# Substitutions in a minibinder against Stellate protein

The target was Stellate protein CG33236/CG33240/CG33244/CG33245, from Endopterygota.

Target sequence: MSSSQNNNSSWIDWFLGIKGNQFLCRVPTDYVQDTFNQMGLEYFSEILDVILKPVIDSSSGLLYGDEKKWYGMIHARYIRSERGLIAMHRKYLRGDFGSCPNISCDRQNTLPVGLSAVWGKSTVKIHCPRCKSNFHPKSDTQLDGAMFGPSFPDIFFSMLPNLTSPLDDPRT

Starting binder sequence: NSGEILSDKEVKIKLISLENEAAHYVDTRDFEMLIEVIEMLEELKARTNNPELIAEIEKSIADIEEFIKENAQ

Folding the sequences together gives this model.
């Protein structure tokens, strides 16, 4: 295995580079390593080692096959944290999650939302703060909705004034 | 790392964030998430030696526990 693989330094870097995963933000390695942030999640040290280490052949280097799910669960927790809200705010302002398909919402930027916190129930949706509706994303994302959870948009907008400057539109 | 003492500033930031999350879960009656918040507050309490912050964290835990007791079946 070459030590010269510089742009694929971790499983997280590799996973976020997959087409269709652009709704995810990067969970910082120090956040993942802090057991405070791991509380209540099913995990083994071997899963953490795979996620935090350089990419190995995914078919042979993935001991449990649950790394996607575990990353998804910690991602859902991260995006509700102060650091994660700031990171998602940047993605939101860039339009990374698409815009509302309702013409009357005038291309309102949306946020990712899960219809359930339970893994395997549904794929991620987009939430429009103007019309308060959830829609299927236009992108080819197949991310599990539990990676975001049902409360994320409400927490995002309720907490954002305490962390950053007000948005251009109170519901954007 | 687990058990590492955090600065008072970092503890205050984490406490404010957790209290804001809890307020949302109280409004939506998401008891599973309120239990998660309590667990995180207990860990946050273990990450400080500041008695004022410990008391603030304990008050937050007690308020959430009382809400759950009064509102969950």
């Amino acid at each position: 295995m070459s030590s010269s693989q510089n742009n694929n330094s971790s499983w997280i870097d590799w996973f976020l580079g997959i087409k269709g995963n652009q709704f995810l933000c990067r969970v910082p390695t120090d956040y993942v390593q802090d057991t405070f942030n791991q509380m209540g999640l099913e995990y083994f040290s071997e899963i953490l080692d795979v996620i935090l280490k350089p990419v190995i052949d995914s078919s042979s280097g993935l001991l449990y096959g649950d790394e996607k799910k575990w990353y998804g669960m910690i991602h859902a927790r991260y995006i509700r944290s102060e650091r994660g809200l700031i990171a998602m705010h940047r993605k939101y302002l860039r339009g990374d999650f698409g815009s509302c398909p309702n013409i009357s919402c005038d291309r309102q930027n949306t946020l990712p939302v899960g219809l359930s916190a339970v893994w395997g129930k549904s794929t991620v949706k987009i939430h429009c703060p103007r019309c308060k509706s959830n829609f299927h994303p236009k992108s080819d994302t197949q991310l599990d909705g539990a990676m975001f959870g049902p409360s994320f948009p409400d927490i995002f907008f309720s907490m954002l004034p305490n962390l950053t400057s007000p948005l251009d539109d109170p519901r954007t | 790392n687990s058990g590492e003492i955090l600065s008072d500033k970092e503890v205050k930031i984490k406490l404010i964030s957790l209290e804001n999350e809890a307020a949302h879960y109280v409004d939506t009656r998401d008891f599973e998430m309120l239990i998660e918040v309590i667990e995180m507050l207990e860990e946050l309490k273990a990450r400080t030696n500041n008695p004022e912050l410990i008391a603030e964290i304990e008050k937050s835990i007690a308020d959430i526990e009382e809400f759950i007791k009064e509102n969950a079946q």

All structures and binding effects described here were inferred by computation, not observed experimentally.

## 1. Lys14Ser/Glu36Asp

In the starting binder, the initial reference, Lys14 on helix 1 lay against target Phe36, and Glu36 on helix 2 formed a salt bridge with target Arg77. With Lys14Ser/Glu36Asp swapped in, the design ended up a weaker predicted binder and was set aside. It could not be placed reliably on the target. Serine may have been too short to cover the aromatic ring, although the two substitutions were not separated.

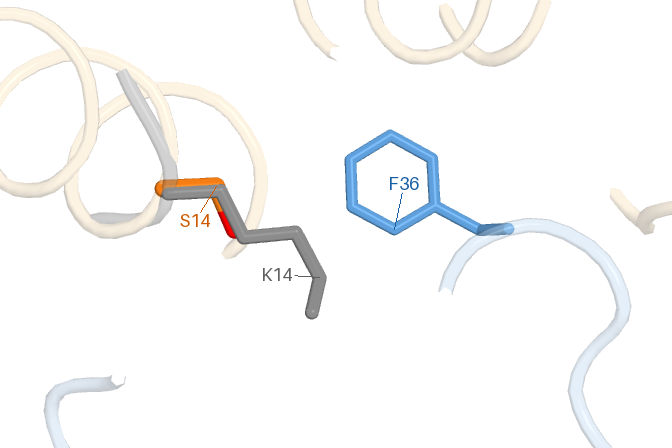
Lys14Ser near target Phe36, overlaid on the reference pose, with the old side chain gray, the new one orange and the target blue. Throughout, dashed lines are the polar contacts of just the one model drawn; the text goes by what most predictions agree on, which may be fewer bonds.

## 2. Ile13Lys/Ser17Phe

On helix 1, binder Ile13 rested on target Glu82, while binder Ser17 only grazed target Arg80, Ser81 and Glu82. Relative to the reference, Ile13Lys/Ser17Phe strengthened the predicted association, and the variant became the reference. Lys13 added a salt bridge to target Glu82, and Phe17 reached target Ser81, Glu82, Met159 and Leu163. Charge pairing, burial of nonpolar surface or both could account for the gain.

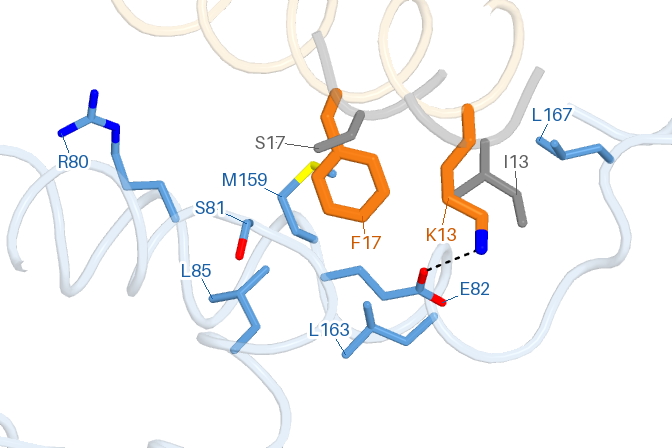
Ile13Lys/Ser17Phe with target residues including Ser81, Glu82, Met159 and Leu163.

## 3. Glu32Asp/Glu43Ala

On helix 2, binder Glu32 had no persistent partner, and binder Glu43 lay against target Phe36 and Met39. With the reference as the baseline, Glu32Asp/Glu43Ala kept predicted affinity about level and was not adopted. Ala43 retained both neighbors, suggesting that the carboxylate was dispensable here. Binder Glu39 gained contact with target Met39, while binder Lys14 left target Phe36 and binder Arg47 lost a hydrogen bond to target Thr35.

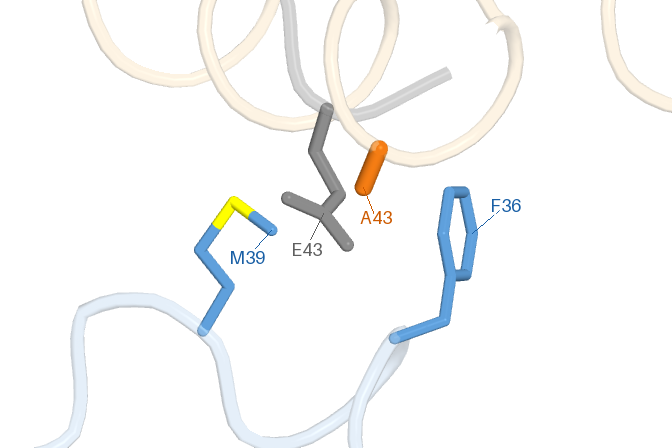
Glu43Ala beside target Phe36 and Met39.

## 4. Lys14Arg/Glu36Asn

In the reference, binder Lys14 still touched target Phe36, and binder Glu36 paired with target Arg77. Introducing Lys14Arg/Glu36Asn gave a weaker predicted binder, and the reference stood. No dependable binding geometry emerged. Arginine preserved the positive charge, so its different shape or the polar amide at position 36 may have been responsible.

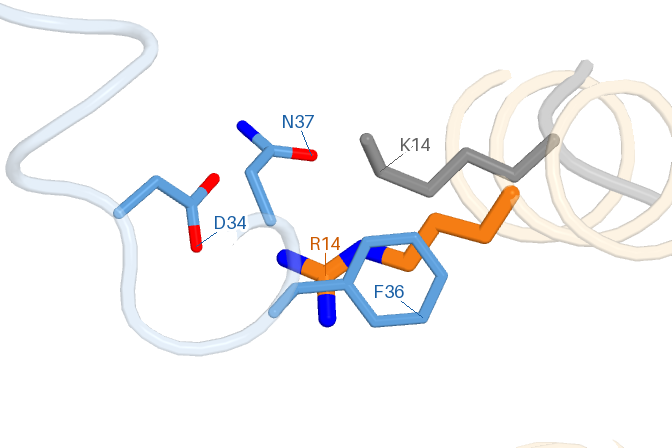
Lys14Arg with target Asp34, Phe36 and Asn37.

## 5. Lys13Pro/Glu36Asp

Binder Lys13 and Glu36 formed salt bridges with target Glu82 and Arg77, respectively. Compared with the reference, Lys13Pro/Glu36Asp weakened the computed association and was discarded. Its placement was uncertain. Proline lacks a backbone amide hydrogen and could have distorted helix 1, but Asp36, also present in variant 1, may have contributed.

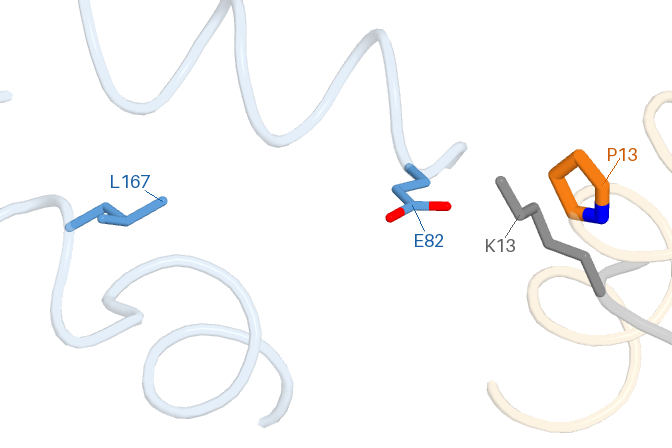
Lys13Pro with target Glu82 and Leu167.

## 6. Phe17Ser/Glu36Val

Binder Phe17 covered target Ser81, Glu82, Met159 and Leu163, while binder Glu36 paired with target Arg77. Against the reference baseline, Phe17Ser/Glu36Val raised predicted affinity greatly, and both substitutions were carried forward.

The binder shifted on the target. Ser17 touched target Ser81 and hydrogen-bonded to the backbone of target Glu82, and Val36 settled against target Met39 and Gly40. Binder Lys14 gained a salt bridge to target Asp34, and binder Ile16 and Leu18 reached target Met159 and Phe36, respectively. Binder Glu21 lost its packing against target Arg80, and binder His24 left target Asp154 and Ile155. Because Ser17 simply restored the starting residue, a plausible reading is that nonpolar Val36 favored a better seating, perhaps one that the bulky Phe17 would have hindered.

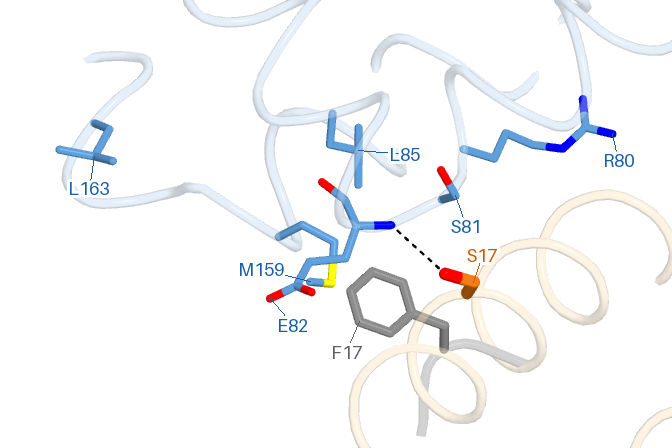
Phe17Ser with target residues including Ser81, Glu82, Met159 and Leu163.

## 7. Glu21Gln/Met40Lys

Binder Glu21, on helix 1, formed salt bridges with target Arg77 and Arg80, and binder Met40, on helix 2, nestled against target Phe36, Met39 and Arg77. With Glu21Gln/Met40Lys in place, the design became a far weaker predicted binder and was dropped. Its contacts could not be assigned. Removing a negative charge and adding a positive one near the arginines was probably unfavorable, as was placing lysine on a nonpolar patch.

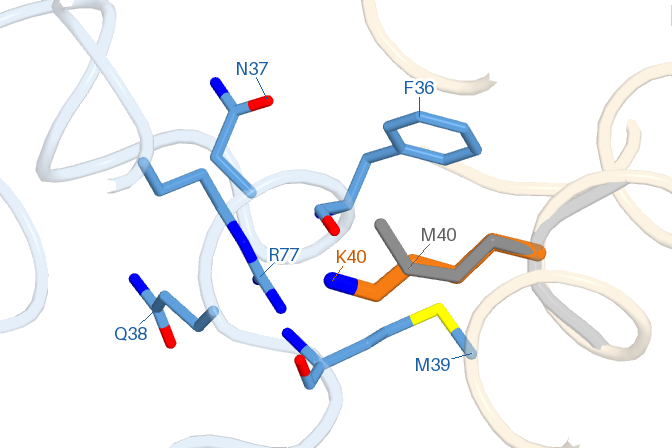
Met40Lys overlaid on the reference pose, with target residues including Phe36, Met39 and Arg77.

## 8. Glu21Ile/Glu43Phe

Binder Glu21 bridged target Arg77 and Arg80, and binder Glu43 bordered target Phe36. Relative to the reference, Glu21Ile/Glu43Phe sharply weakened the modelled association and was not kept. No reliable complex was obtained. Loss of the position 21 carboxylate, shared with variant 7, was a likely cause, although crowding by Phe43 could not be excluded.

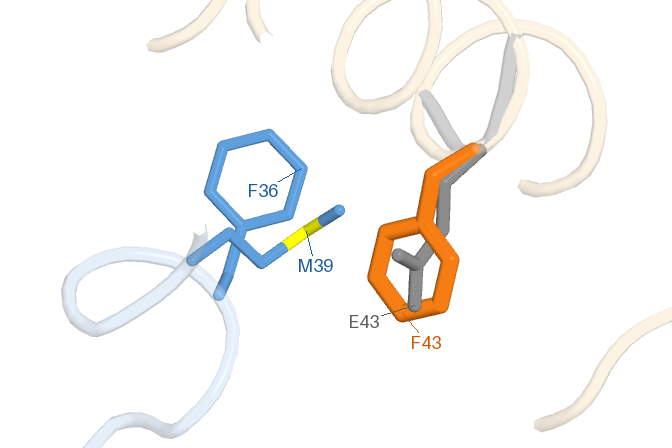
Glu43Phe overlaid on the reference pose beside target Phe36 and Met39.

## 9. Ser17Lys/Glu43Met

Binder Ser17 contacted target Ser81 and the backbone of target Glu82, while binder Glu43 touched target Phe36. Taking the reference as the baseline, Ser17Lys/Glu43Met lowered predicted affinity markedly and was discarded.

The binder moved, with Lys17 pairing with target Asp34 and Met43 meeting target Met39. Binder His24 gained contacts along target Arg80 to Glu82. However, binder Lys13 and Ile16 left target Glu82 and Met159, and binder Asn20 lost its hydrogen bond to the backbone of target Arg80. The new salt bridge apparently did not compensate for displacing helix 1.

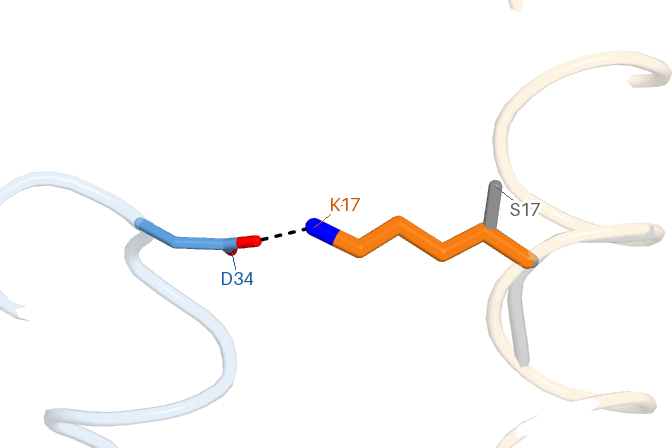
Ser17Lys and target Asp34, with the reference binder overlaid on the variant's pose.

## 10. Lys14Tyr/Ser17Ala

Binder Lys14 paired with target Asp34 and lay along target Phe36, and binder Ser17 hydrogen-bonded to the backbone of target Glu82. Swapping in Lys14Tyr/Ser17Ala produced a much weaker predicted binder, leaving the reference unchanged. In a shifted pose, both new residues touched target Phe36, and Tyr14 also reached target Met39. Binder Lys13, Asp27 and Leu44 lost their respective contacts with target Glu82, Ser151 and Phe36. Removing the polar links, particularly the salt bridge, may have let the helix slip.

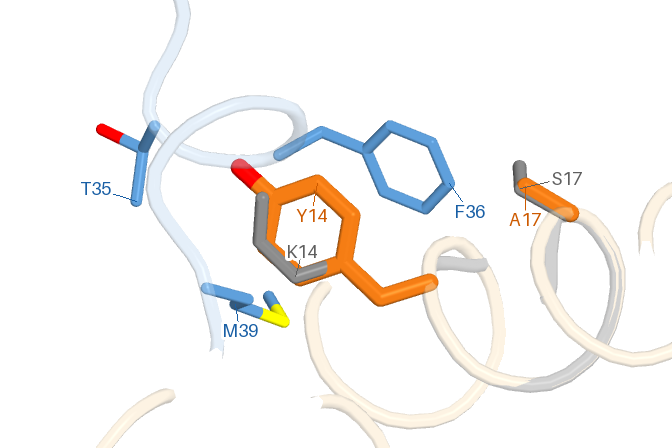
Lys14Tyr/Ser17Ala with target Thr35, Phe36 and Met39, the reference binder overlaid on the variant's pose.

## 11. Lys13Asp/Ser17Met

Binder Lys13 leaned on target Glu82, by now without a salt bridge, and binder Ser17 engaged target Ser81 and the Glu82 backbone. Relative to the reference, Lys13Asp/Ser17Met strengthened the predicted association, and this variant became the reference.

Met17 gave up the hydrogen bond but fitted among target Tyr31, Phe36, Arg77 and Ser81. Binder His24 gained target Pro150, while binder Val36 lost target Gly40. Asp13 sat near the like charge of target Glu82, so the flexible, nonpolar methionine was the likelier source of the gain, though it was not tested alone.

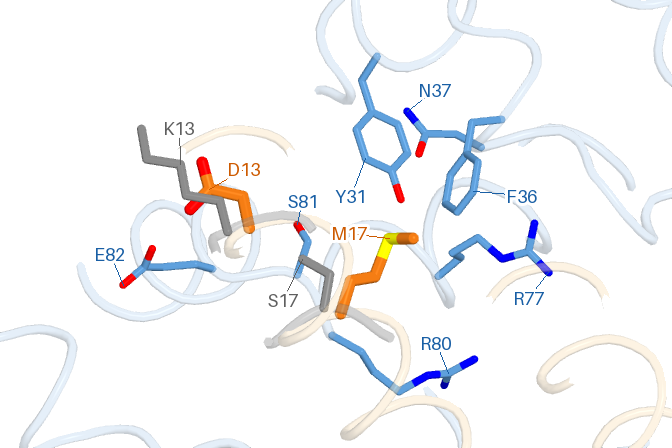
Lys13Asp/Ser17Met with target residues including Tyr31, Phe36, Arg77, Ser81 and Glu82.

## 12. Lys14Met/Glu21Gln

Binder Lys14 formed a salt bridge with target Asp34 and touched target Phe36, while binder Glu21 paired with target Arg77 and Arg80. From the reference baseline, Lys14Met/Glu21Gln lowered computed affinity steeply and was not retained. The binding mode was unresolved. Both substitutions roughly preserved size while removing charge, which suggested that at least one of these charges mattered.

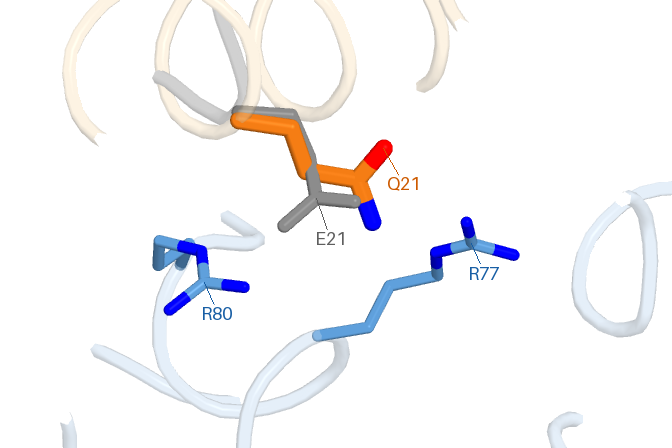
Glu21Gln overlaid on the reference pose with target Arg77 and Arg80.

## 13. Leu18Phe/Tyr25Met

On helix 1, binder Leu18 sat against target Phe36, and binder Tyr25 made only glancing contact with target Arg80. With Leu18Phe/Tyr25Met introduced, the design ended up a far weaker predicted binder and was set aside. No trustworthy contacts were available to explain this. The larger ring at position 18 may have crowded target Phe36, or Tyr25 may have supported the binder's own fold.

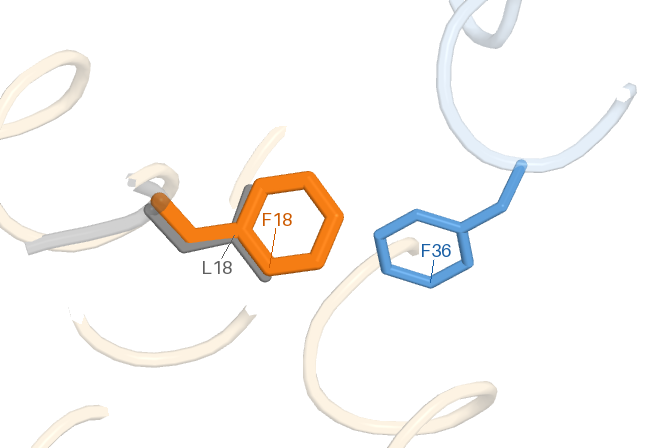
Leu18Phe overlaid on the reference pose next to target Phe36.

## 14. Thr28Ile/Met40Arg

Binder Thr28, on helix 1, touched target Pro150, and binder Met40 contacted target Phe36, Met39 and Arg77. Compared with the reference, Thr28Ile/Met40Arg greatly weakened the predicted association and was dropped. The variant could not be positioned with confidence. As in variant 7, a cation replaced methionine near target Arg77, suggesting repulsion and lost nonpolar packing, though each case included a second substitution.

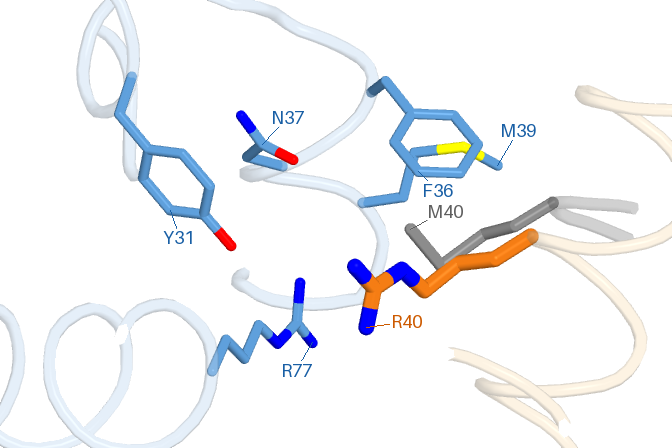
Met40Arg with target Tyr31, Phe36, Asn37, Met39 and Arg77.

## 15. Asp27His/Leu44Ile

Binder Asp27, on helix 1, hydrogen-bonded to target Ser151 and lay near the like-charged target Asp154, while binder Leu44, on helix 2, touched target Phe36. With the reference as the baseline, Asp27His/Leu44Ile raised predicted affinity, and both substitutions were carried forward. His27 rested on target Pro150, Ile44 kept target Phe36, and binder Met33 and Val36 gained contact with target Gly40. Relief of charge repulsion may have outweighed the lost hydrogen bond, and closer seating of helix 2 may also have helped.

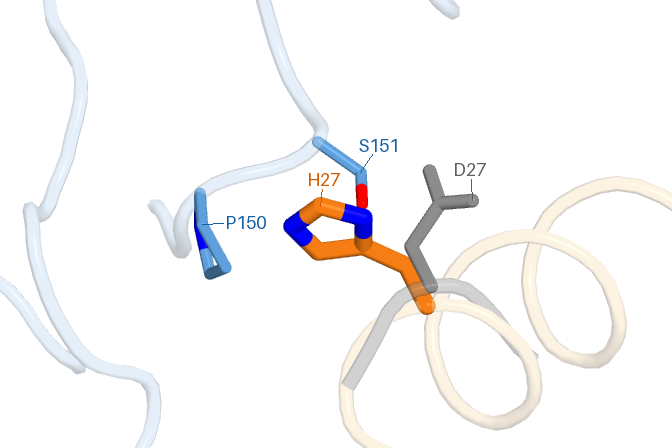
Asp27His with target Pro150 and Ser151.

## 16. His24Asp/Ile44Trp

Binder His24, on helix 1, lay against target Arg80 and Pro150, and binder Ile44 against target Phe36. Swapping in His24Asp/Ile44Trp left a far weaker predicted binder, and the reference stood. Its orientation on the target remained uncertain. Aspartate may have replaced the ring's packing poorly despite the nearby arginine, or tryptophan may have been too large beside target Phe36.

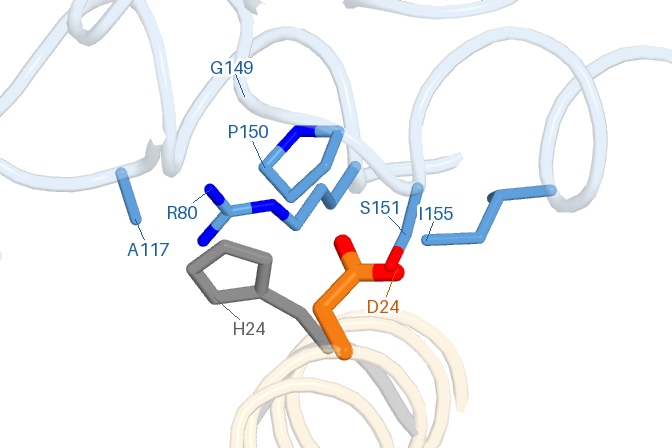
His24Asp overlaid on the reference pose, with target residues including Arg80, Pro150 and Ser151.

## Final design and target preferences

The best design was variant 15, which had a confidently modelled interface and was predicted to bind far more strongly than the start. Its net substitutions were Ile13Asp/Ser17Met/Asp27His/Glu36Val/Leu44Ile.

Final binder sequence: NSGEILSDKEVKDKLIMLENEAAHYVHTRDFEMLIVVIEMLEEIKARTNNPELIAEIEKSIADIEEFIKENAQ

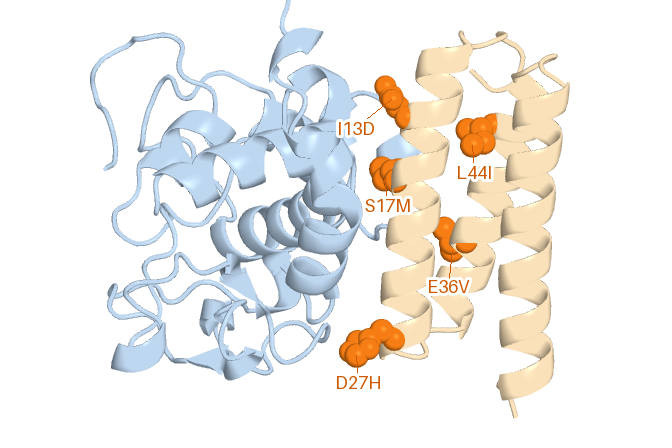
The final complex, with the target pale blue, the binder pale orange and side chains that differ from the start shown as orange spheres.

Because substitutions came in pairs, preferences at single positions remain inferences. The predictions favored medium-sized nonpolar side chains around target Phe36, supplied by binder Leu18, Met40 and Ile44. Nearby, they favored a flexible binder Met17 against target Tyr31, Arg77 and Ser81, and a small nonpolar binder Val36 against target Gly40, even at the cost of a salt bridge.

The favored charges were binder Lys14 opposite target Asp34 and binder Glu21 opposite target Arg77 and Arg80; every variant altering either fared worse. Along helix 1, binder Ile16 covered target Met159, binder Asn20 hydrogen-bonded to the backbone of target Arg80, and binder His24, His27 and Thr28 gathered at target Pro150. Binder position 13 accepted either charge, and position 43 tolerated alanine in the earlier pose.

The predictions disfavored variants with a positive charge at binder position 17 or 40, an aromatic residue at 18, 43 or 44, aspartate at 24, aspartate or asparagine at 36, or proline at 13.